The starting design was a 116-residue nanobody set against the addiction module toxin RelE from an unclassified Elusimicrobiota bacterium. It lay across several of the target's strands and the helices near both ends of the target chain, making contact mainly through CDR2. All structures and outcomes described here were computed from predicted complexes and their interfaces, and none was measured. Numbering runs sequentially along each chain, without an antibody scheme.

Target: MRYCYVPYFQRTVKKLDPHIKDKVSDAVNNIVDFYNEGGHSTKGLGIKHLRDNLWEARAGLQIRILYDLSGGQVTFLLAGSHDDVRNFLKR

Starting design: QVQLVESGGGLVRTGGSLRLSCAASGSIFRRYRAKWYRQAPGLQREWIATIFYDGFTIYASSVEGRFTGSRENEETVYLYLNNLEPEDTAVYYCEVYDSETSESYWGQGTQVTVSS

Predicted complex (target, then binder):
């Protein structure tokens, strides 16, 4: 499994408060572990298929991580609120 | 039956520019996000950009800032290639995924060659 962290994703993370960034970093590491290991220790991730190749995971209660899963690659697209993900899905 | 045709490739010098097109039969790009990939000889196919319904585009880090995606209409998307380098030499492919049929549609590709 390949993991891609696009500049757009990095910019959405950069705008977050520092302690939220830490939660996103932990969630990203747990998503990577989940796909490398078959998900045995990813408590609280709440991984959910949205549509097409788009998936979300939780980073704590408030933040979602949107990613694309296709072609043997996980592409991290956005870290944001539930509403940020909803608005992104409209595009 | 969906058909995709990439075009606009060619030979350019380092620092040059090209505009790639992906044209589809029907209004496919209204319903599907378009993806651009490239494949250099002997390498795995590399995802480089996704163009969303409204034309918003997400890029791989290898091309961000140099390539620009756009949607002209429901039948055509573009990829503008700027500041090309020899490592951008590849066949460029456009792909759409139909989530209703779980099928991907690919074009035959267009060759981009960047000389030093």
């Amino acid at each position: 499994m390949r993991y891609c962290y696009v500049p757009y994703f990095q910019r959405t993370v950069k705008k977050l408060d520092p302690h939220i960034k830490d939660k996103v970093s932990d969630a990203v590491n747990n998503i990577v572990d989940f796909y490398n290991e078959g998900g045995h220790s990813t408590k609280g991730l709440g991984i959910k298929h949205l549509r097409d190749n788009l998936w979300e995971a939780r980073a704590g209660l408030q933040i979602r991580i949107l990613y694309d899963l296709s072609g043997g690659q996980v592409t991290f697209l956005l870290a944001g609120s539930h509403d940020d993900v909803r608005n992104f899905l409209k595009r | 039956q969906v058909q995709l045709v990439e075009s606009g490739g060619g030979l350019v010098r380092t620092g040059g520019s090209l505009r790639l097109s992906c044209a589809a039969s029907g209004s496919i790009f209204r319903r599907y996000r378009a993806k651009w990939y490239r494949q250099a000889p002997g390498l795995q196919r590399e995802w480089i950009a996704t163009i969303f319904y409204d034309g918003f585009t997400i890029y791989a880090s290898s091309v961000e800032g140099r390539f620009t995606g756009s949607r002209e209409n429901e039948e055509t998307v573009y990829l503008y290639l700027n500041n090309l380098e020899p490592e951008d030499t590849a066949v460029y492919y456009c792909e759409v995924y139909d989530s209703e049929t779980s099928e991907s549609y690919w074009g035959q590709g267009t060759q981009v060659t960047v000389s030093s």

Binder Phe52, Tyr53, Asp54 and Phe56 gathered around target Arg91, while binder Trp47 and Ile58 covered a largely nonpolar patch around target Val6. Binder Arg33, Lys35 and Glu64 formed salt bridges with target Asp52, Asp68 and Arg11, respectively. This design was the first reference, meaning the best design so far, from which each candidate was made and against which it was judged.

## Candidate 1

Binder tyrosine 53, which lay against target Arg91 and shared a backbone hydrogen bond with it, was changed to glutamine. The replacement was predicted to impair binding severely, and no reliable pose emerged. Since glutamine retains the same backbone groups, the ring probably mattered for packing or loop shape.

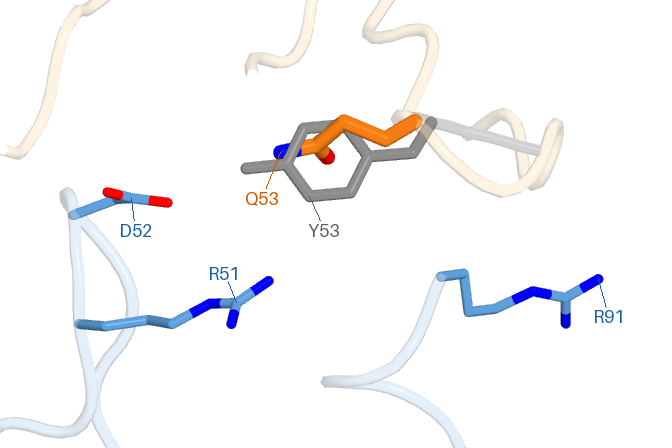
Tyrosine 53 (gray) to glutamine (orange), overlaid on the reference pose, with target Arg51, Asp52 and Arg91 in blue. Each close-up shows one of several predicted models, with close polar atoms joined by dashes; the description keeps to bonds found in a majority of the models.

## Candidate 2

This candidate changed binder arginine 33 to lysine and aspartate 54 to leucine. Arg33 had paired with target Asp52, close to the like-charged target Arg51, and Asp54 had formed a salt bridge with target Arg91. It was a far poorer predicted binder and could not be placed with confidence. Either charge pairing may have suffered.

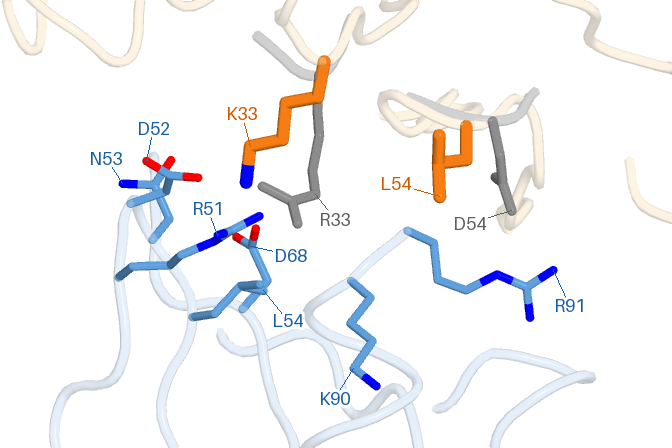
Arginine 33 to lysine and aspartate 54 to leucine, overlaid on the reference pose near target Arg51, Asp52 and Arg91.

## Candidate 3

Binder aspartate 54, the partner of target Arg91, was changed to glycine, and tyrosine 97, which grazed target Asp52 and Asn53, to tryptophan. Together they were expected to reduce affinity greatly, and the pose was uncertain. Glycine removes a charge and loosens the backbone, but its effect could not be separated from that of the larger ring.

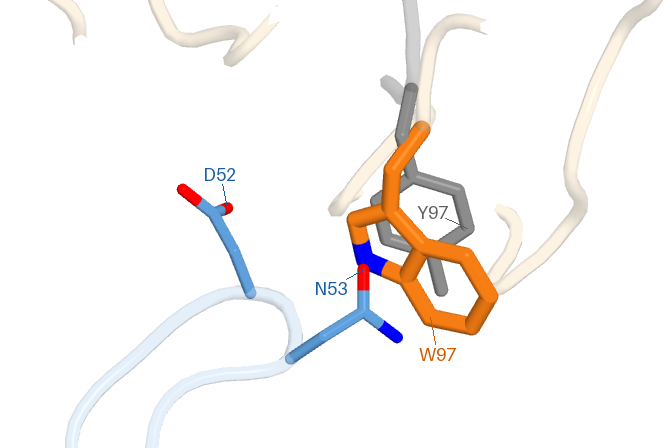
Tyrosine 97 to tryptophan, beside target Asp52 and Asn53.

## Candidate 4

Binder aspartate 54, which packed and paired with target Arg91, was changed to leucine alone. This was predicted to diminish binding sharply. The nanobody adopted a different pose, with Leu54 against target Tyr3. Leucine cannot complement a positive charge, which suggested that the salt bridge helped fix the original orientation.

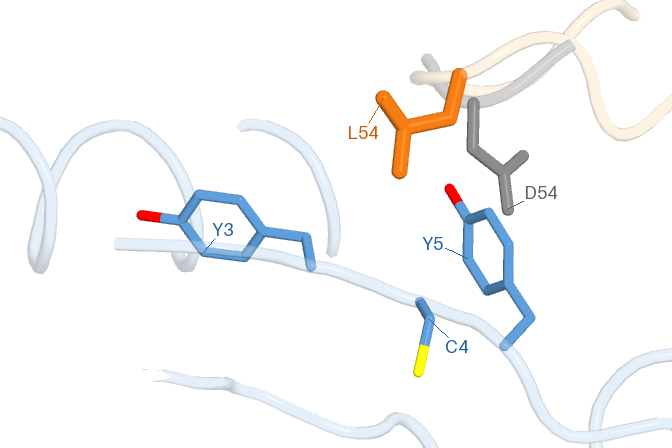
Aspartate 54 to leucine, with the reference binder overlaid on the new pose near target Tyr3, Cys4 and Tyr5.

## Candidate 5

Two binder residues without persistent target contacts were changed, arginine 30 to serine and serine 102 to arginine. The pair was predicted to improve binding and was carried into the new reference. Neither new residue engaged the target steadily, and binder Ser99 lost its hydrogen bond to target Asp52, so the contacts did not explain the gain.

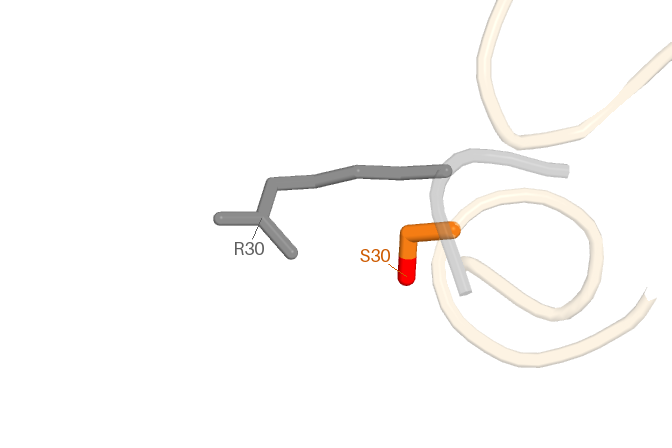
Arginine 30 to serine, with no target residue near enough to show.

## Candidate 6

Binder tyrosine 53, with its packing and backbone bond to target Arg91, was changed to threonine. The result was a much poorer predicted binder. Thr53 only brushed that arginine. Binder Ser99 regained its bond to target Asp52, but binder Lys35 lost its bond to target Ser70, and binder Trp47 left target Cys4 and Thr75. Removing the ring apparently unsettled the wider interface.

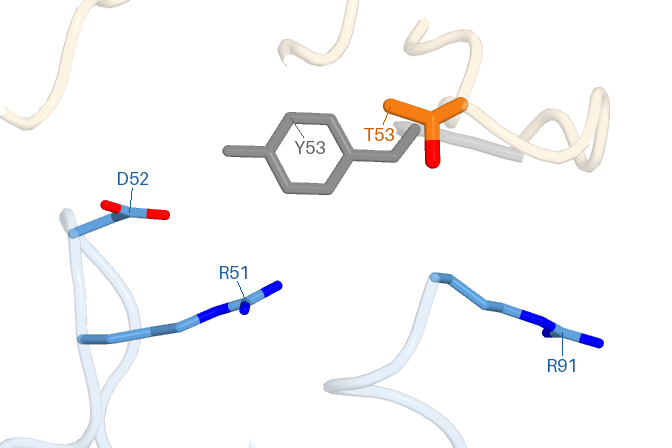
Tyrosine 53 to threonine, near target Arg51, Asp52 and Arg91.

## Candidate 7

Binder phenylalanine 56, nestled among target Tyr8, Phe88 and Arg91, was changed to histidine, and tyrosine 59, in light contact with target Val6 and Pro7, to leucine. The combination was expected to reduce affinity markedly and gave no dependable pose. A smaller, more polar ring may have suited the aromatic cluster poorly, although Leu59 could also have contributed.

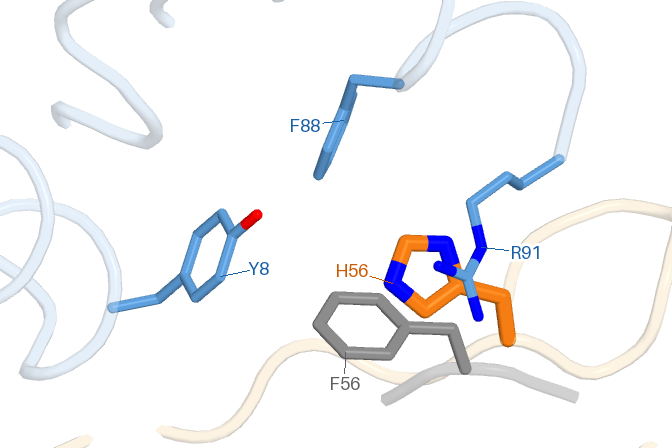
Phenylalanine 56 to histidine, among target Tyr8, Phe88 and Arg91.

## Candidate 8

Binder tyrosine 97, which in this reference rested on target Asn53, was changed to tryptophan. The replacement was predicted to impair binding. Trp97 lay against target Asp52 instead, and its bulkier, more hydrophobic ring was perhaps a poor match for this polar loop.

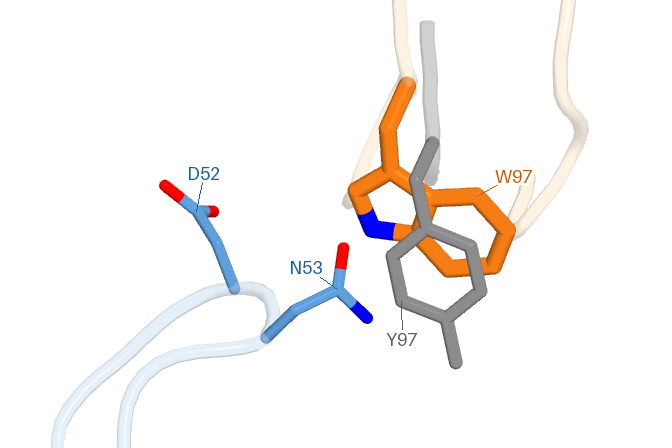
Tyrosine 97 to tryptophan, next to target Asp52 and Asn53.

## Candidate 9

Binder phenylalanine 56, in contact with target Tyr8, Phe88 and Arg91, was changed to glutamate. This was predicted to diminish binding greatly, leaving the placement unresolved. A possible charge pair with the arginine seemingly could not compensate for lost aromatic packing.

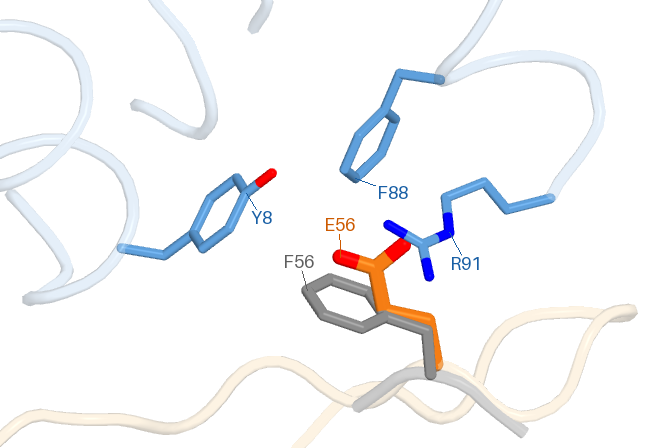
Phenylalanine 56 to glutamate, overlaid on the reference pose with target Tyr8, Phe88 and Arg91.

## Candidate 10

Binder alanine 34, a CDR1 residue with no lasting target contact, was changed to valine. The replacement was expected to enhance affinity, and this candidate became the reference. Val34 also made no steady contact, but its neighbour Arg33 gained a hydrogen bond to the backbone of target Leu89. The branched side chain may have positioned the loop more favorably from within.

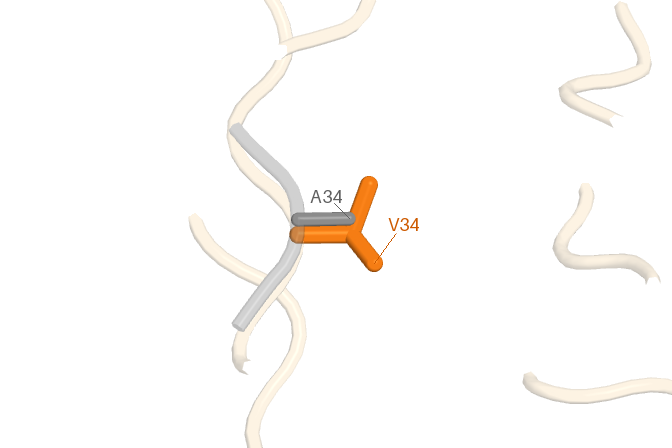
Alanine 34 to valine, with no target residue in drawing range.

## Candidate 11

Binder arginine 33 was changed to proline. It had sat near target Arg51, paired with target Asp52 and bonded to the backbone of target Leu89. The candidate was a poorer predicted binder. Pro33 merely skimmed target Asp52, so losing the polar bonds probably outweighed any relief from like-charge repulsion.

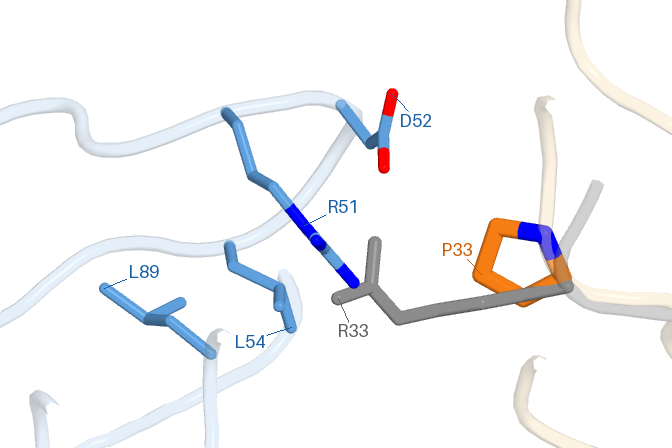
Arginine 33 to proline, near target Arg51, Asp52, Leu54 and Leu89.

## Candidate 12

Binder phenylalanine 52 was changed to methionine and phenylalanine 56 to tyrosine. Both had touched target Phe88 and Arg91, and Phe56 also reached target Tyr8. The pair was predicted to impair binding strongly. Met52 kept its partners, but Tyr56 lost target Phe88, and binder Trp47, Ile58 and Tyr97 parted from target Cys4, Leu77 and Asn53, respectively. This suggested a shape-sensitive cluster, without showing which replacement disturbed it.

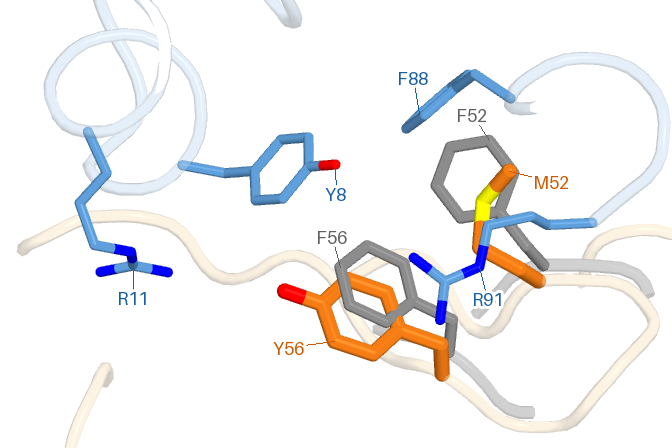
Phenylalanine 52 to methionine and phenylalanine 56 to tyrosine, with target Tyr8, Arg11, Phe88 and Arg91.

## Candidate 13

Binder tyrosine 53, still packed and backbone-bonded to target Arg91, was changed to threonine, now with Val34 present. This was expected to reduce affinity steeply, and no trustworthy pose resulted. As before, the short side chain seemed unable to stand in for the ring.

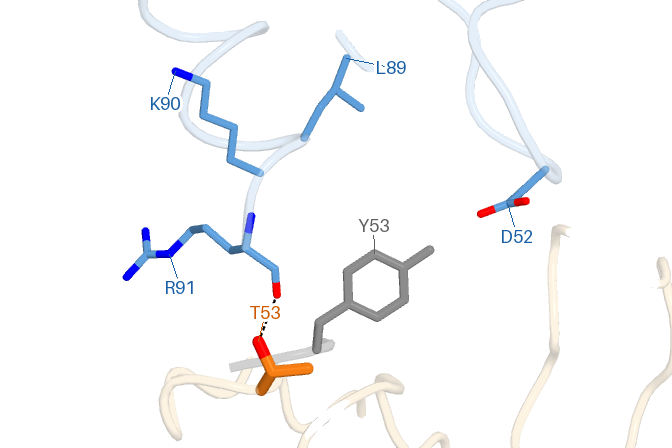
Tyrosine 53 to threonine, near target Asp52, Leu89, Lys90 and Arg91.

## Candidate 14

Binder aspartate 54 was changed to glutamate and isoleucine 58 to leucine. Asp54 had held target Arg91 through packing, a salt bridge and a backbone hydrogen bond, while Ile58 had covered target Val6, Tyr8, Leu77 and Phe88. This was a far poorer predicted binder, with an uncertain pose. Charge and hydrophobicity were preserved, pointing to side-chain geometry at one or both positions.

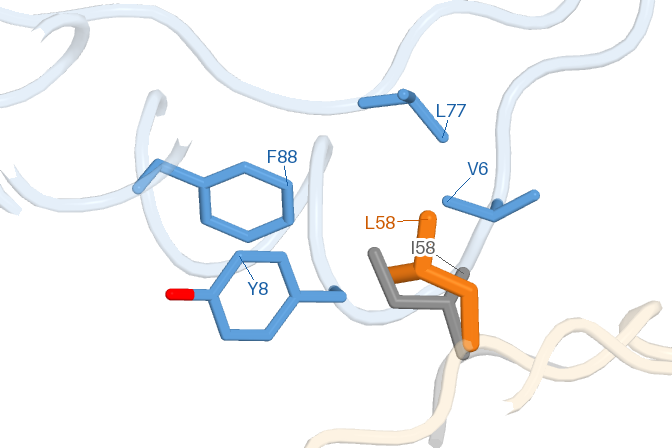
Isoleucine 58 to leucine, overlaid on the reference pose with target Val6, Tyr8, Leu77 and Phe88.

## Candidate 15

Binder phenylalanine 56, seated against target Tyr8, Phe88 and Arg91, was changed to isoleucine. The replacement was predicted to diminish binding severely, and the complex could not be modelled confidently. Hydrophobicity alone appeared insufficient without the reach and flat face of the ring.

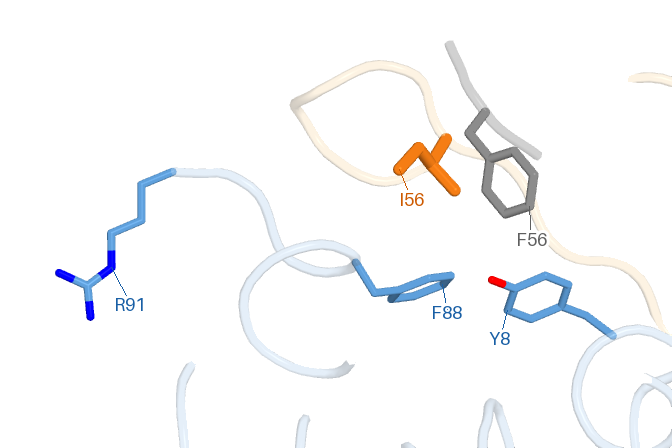
Phenylalanine 56 to isoleucine, beside target Tyr8, Phe88 and Arg91.

## Candidate 16

Binder phenylalanine 29, in CDR1 and without a stable target contact, was changed to leucine. This was predicted to boost binding and was retained. Leu29 likewise had no regular partner, although binder Gln44 in the framework gained a hydrogen bond to target Arg2. The effect was presumably indirect, by a route the contacts did not reveal.

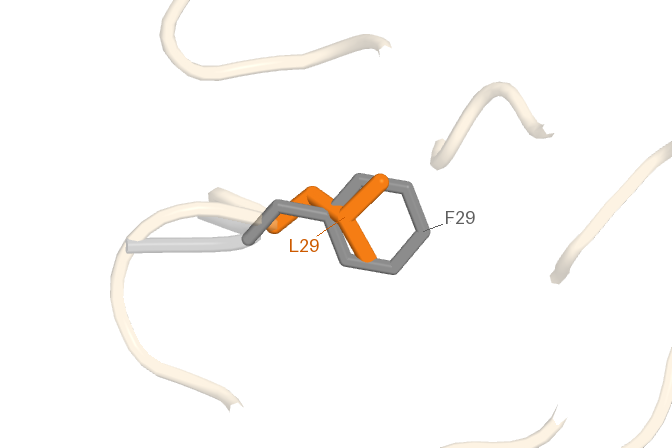
Phenylalanine 29 to leucine, with no target residue close enough to appear.

## The resulting design

Candidate 16 was the best design overall, with a confidently modelled interface, and was a far better predicted binder than the start. It carried phenylalanine 29 to leucine, arginine 30 to serine, alanine 34 to valine and serine 102 to arginine.

Final design: QVQLVESGGGLVRTGGSLRLSCAASGSILSRYRVKWYRQAPGLQREWIATIFYDGFTIYASSVEGRFTGSRENEETVYLYLNNLEPEDTAVYYCEVYDSETRESYWGQGTQVTVSS

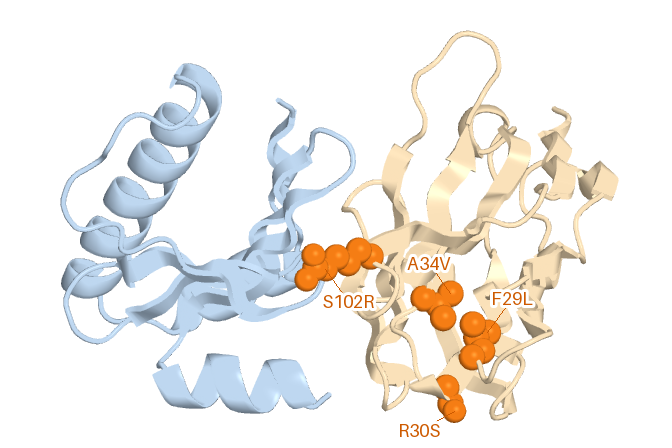
The final complex, with the target pale blue, the binder pale orange and side chains differing from the start as orange spheres.

The predictions favored a binder that enclosed target Arg91 and the adjoining nonpolar patch with an intact CDR2: a tyrosine ring at 53, a short acid at 54 and a plain aromatic ring at 56. Binder Phe52 and Ile58 completed this packing, although each was replaced only alongside another residue. Around that core, the favored designs kept binder Arg33, Lys35 and Glu64 opposite complementary target charges, Trp47 over the target's strands, and tyrosine in preference to tryptophan at 97.

The predictions disfavored removing the rings at binder positions 53 and 56, neutralizing 54, placing proline at 33, and even the conservative paired replacements tried in CDR2. Every predicted gain came from positions without steady target contact, which favored preserving the contacting side chains and adjusting the residues around them.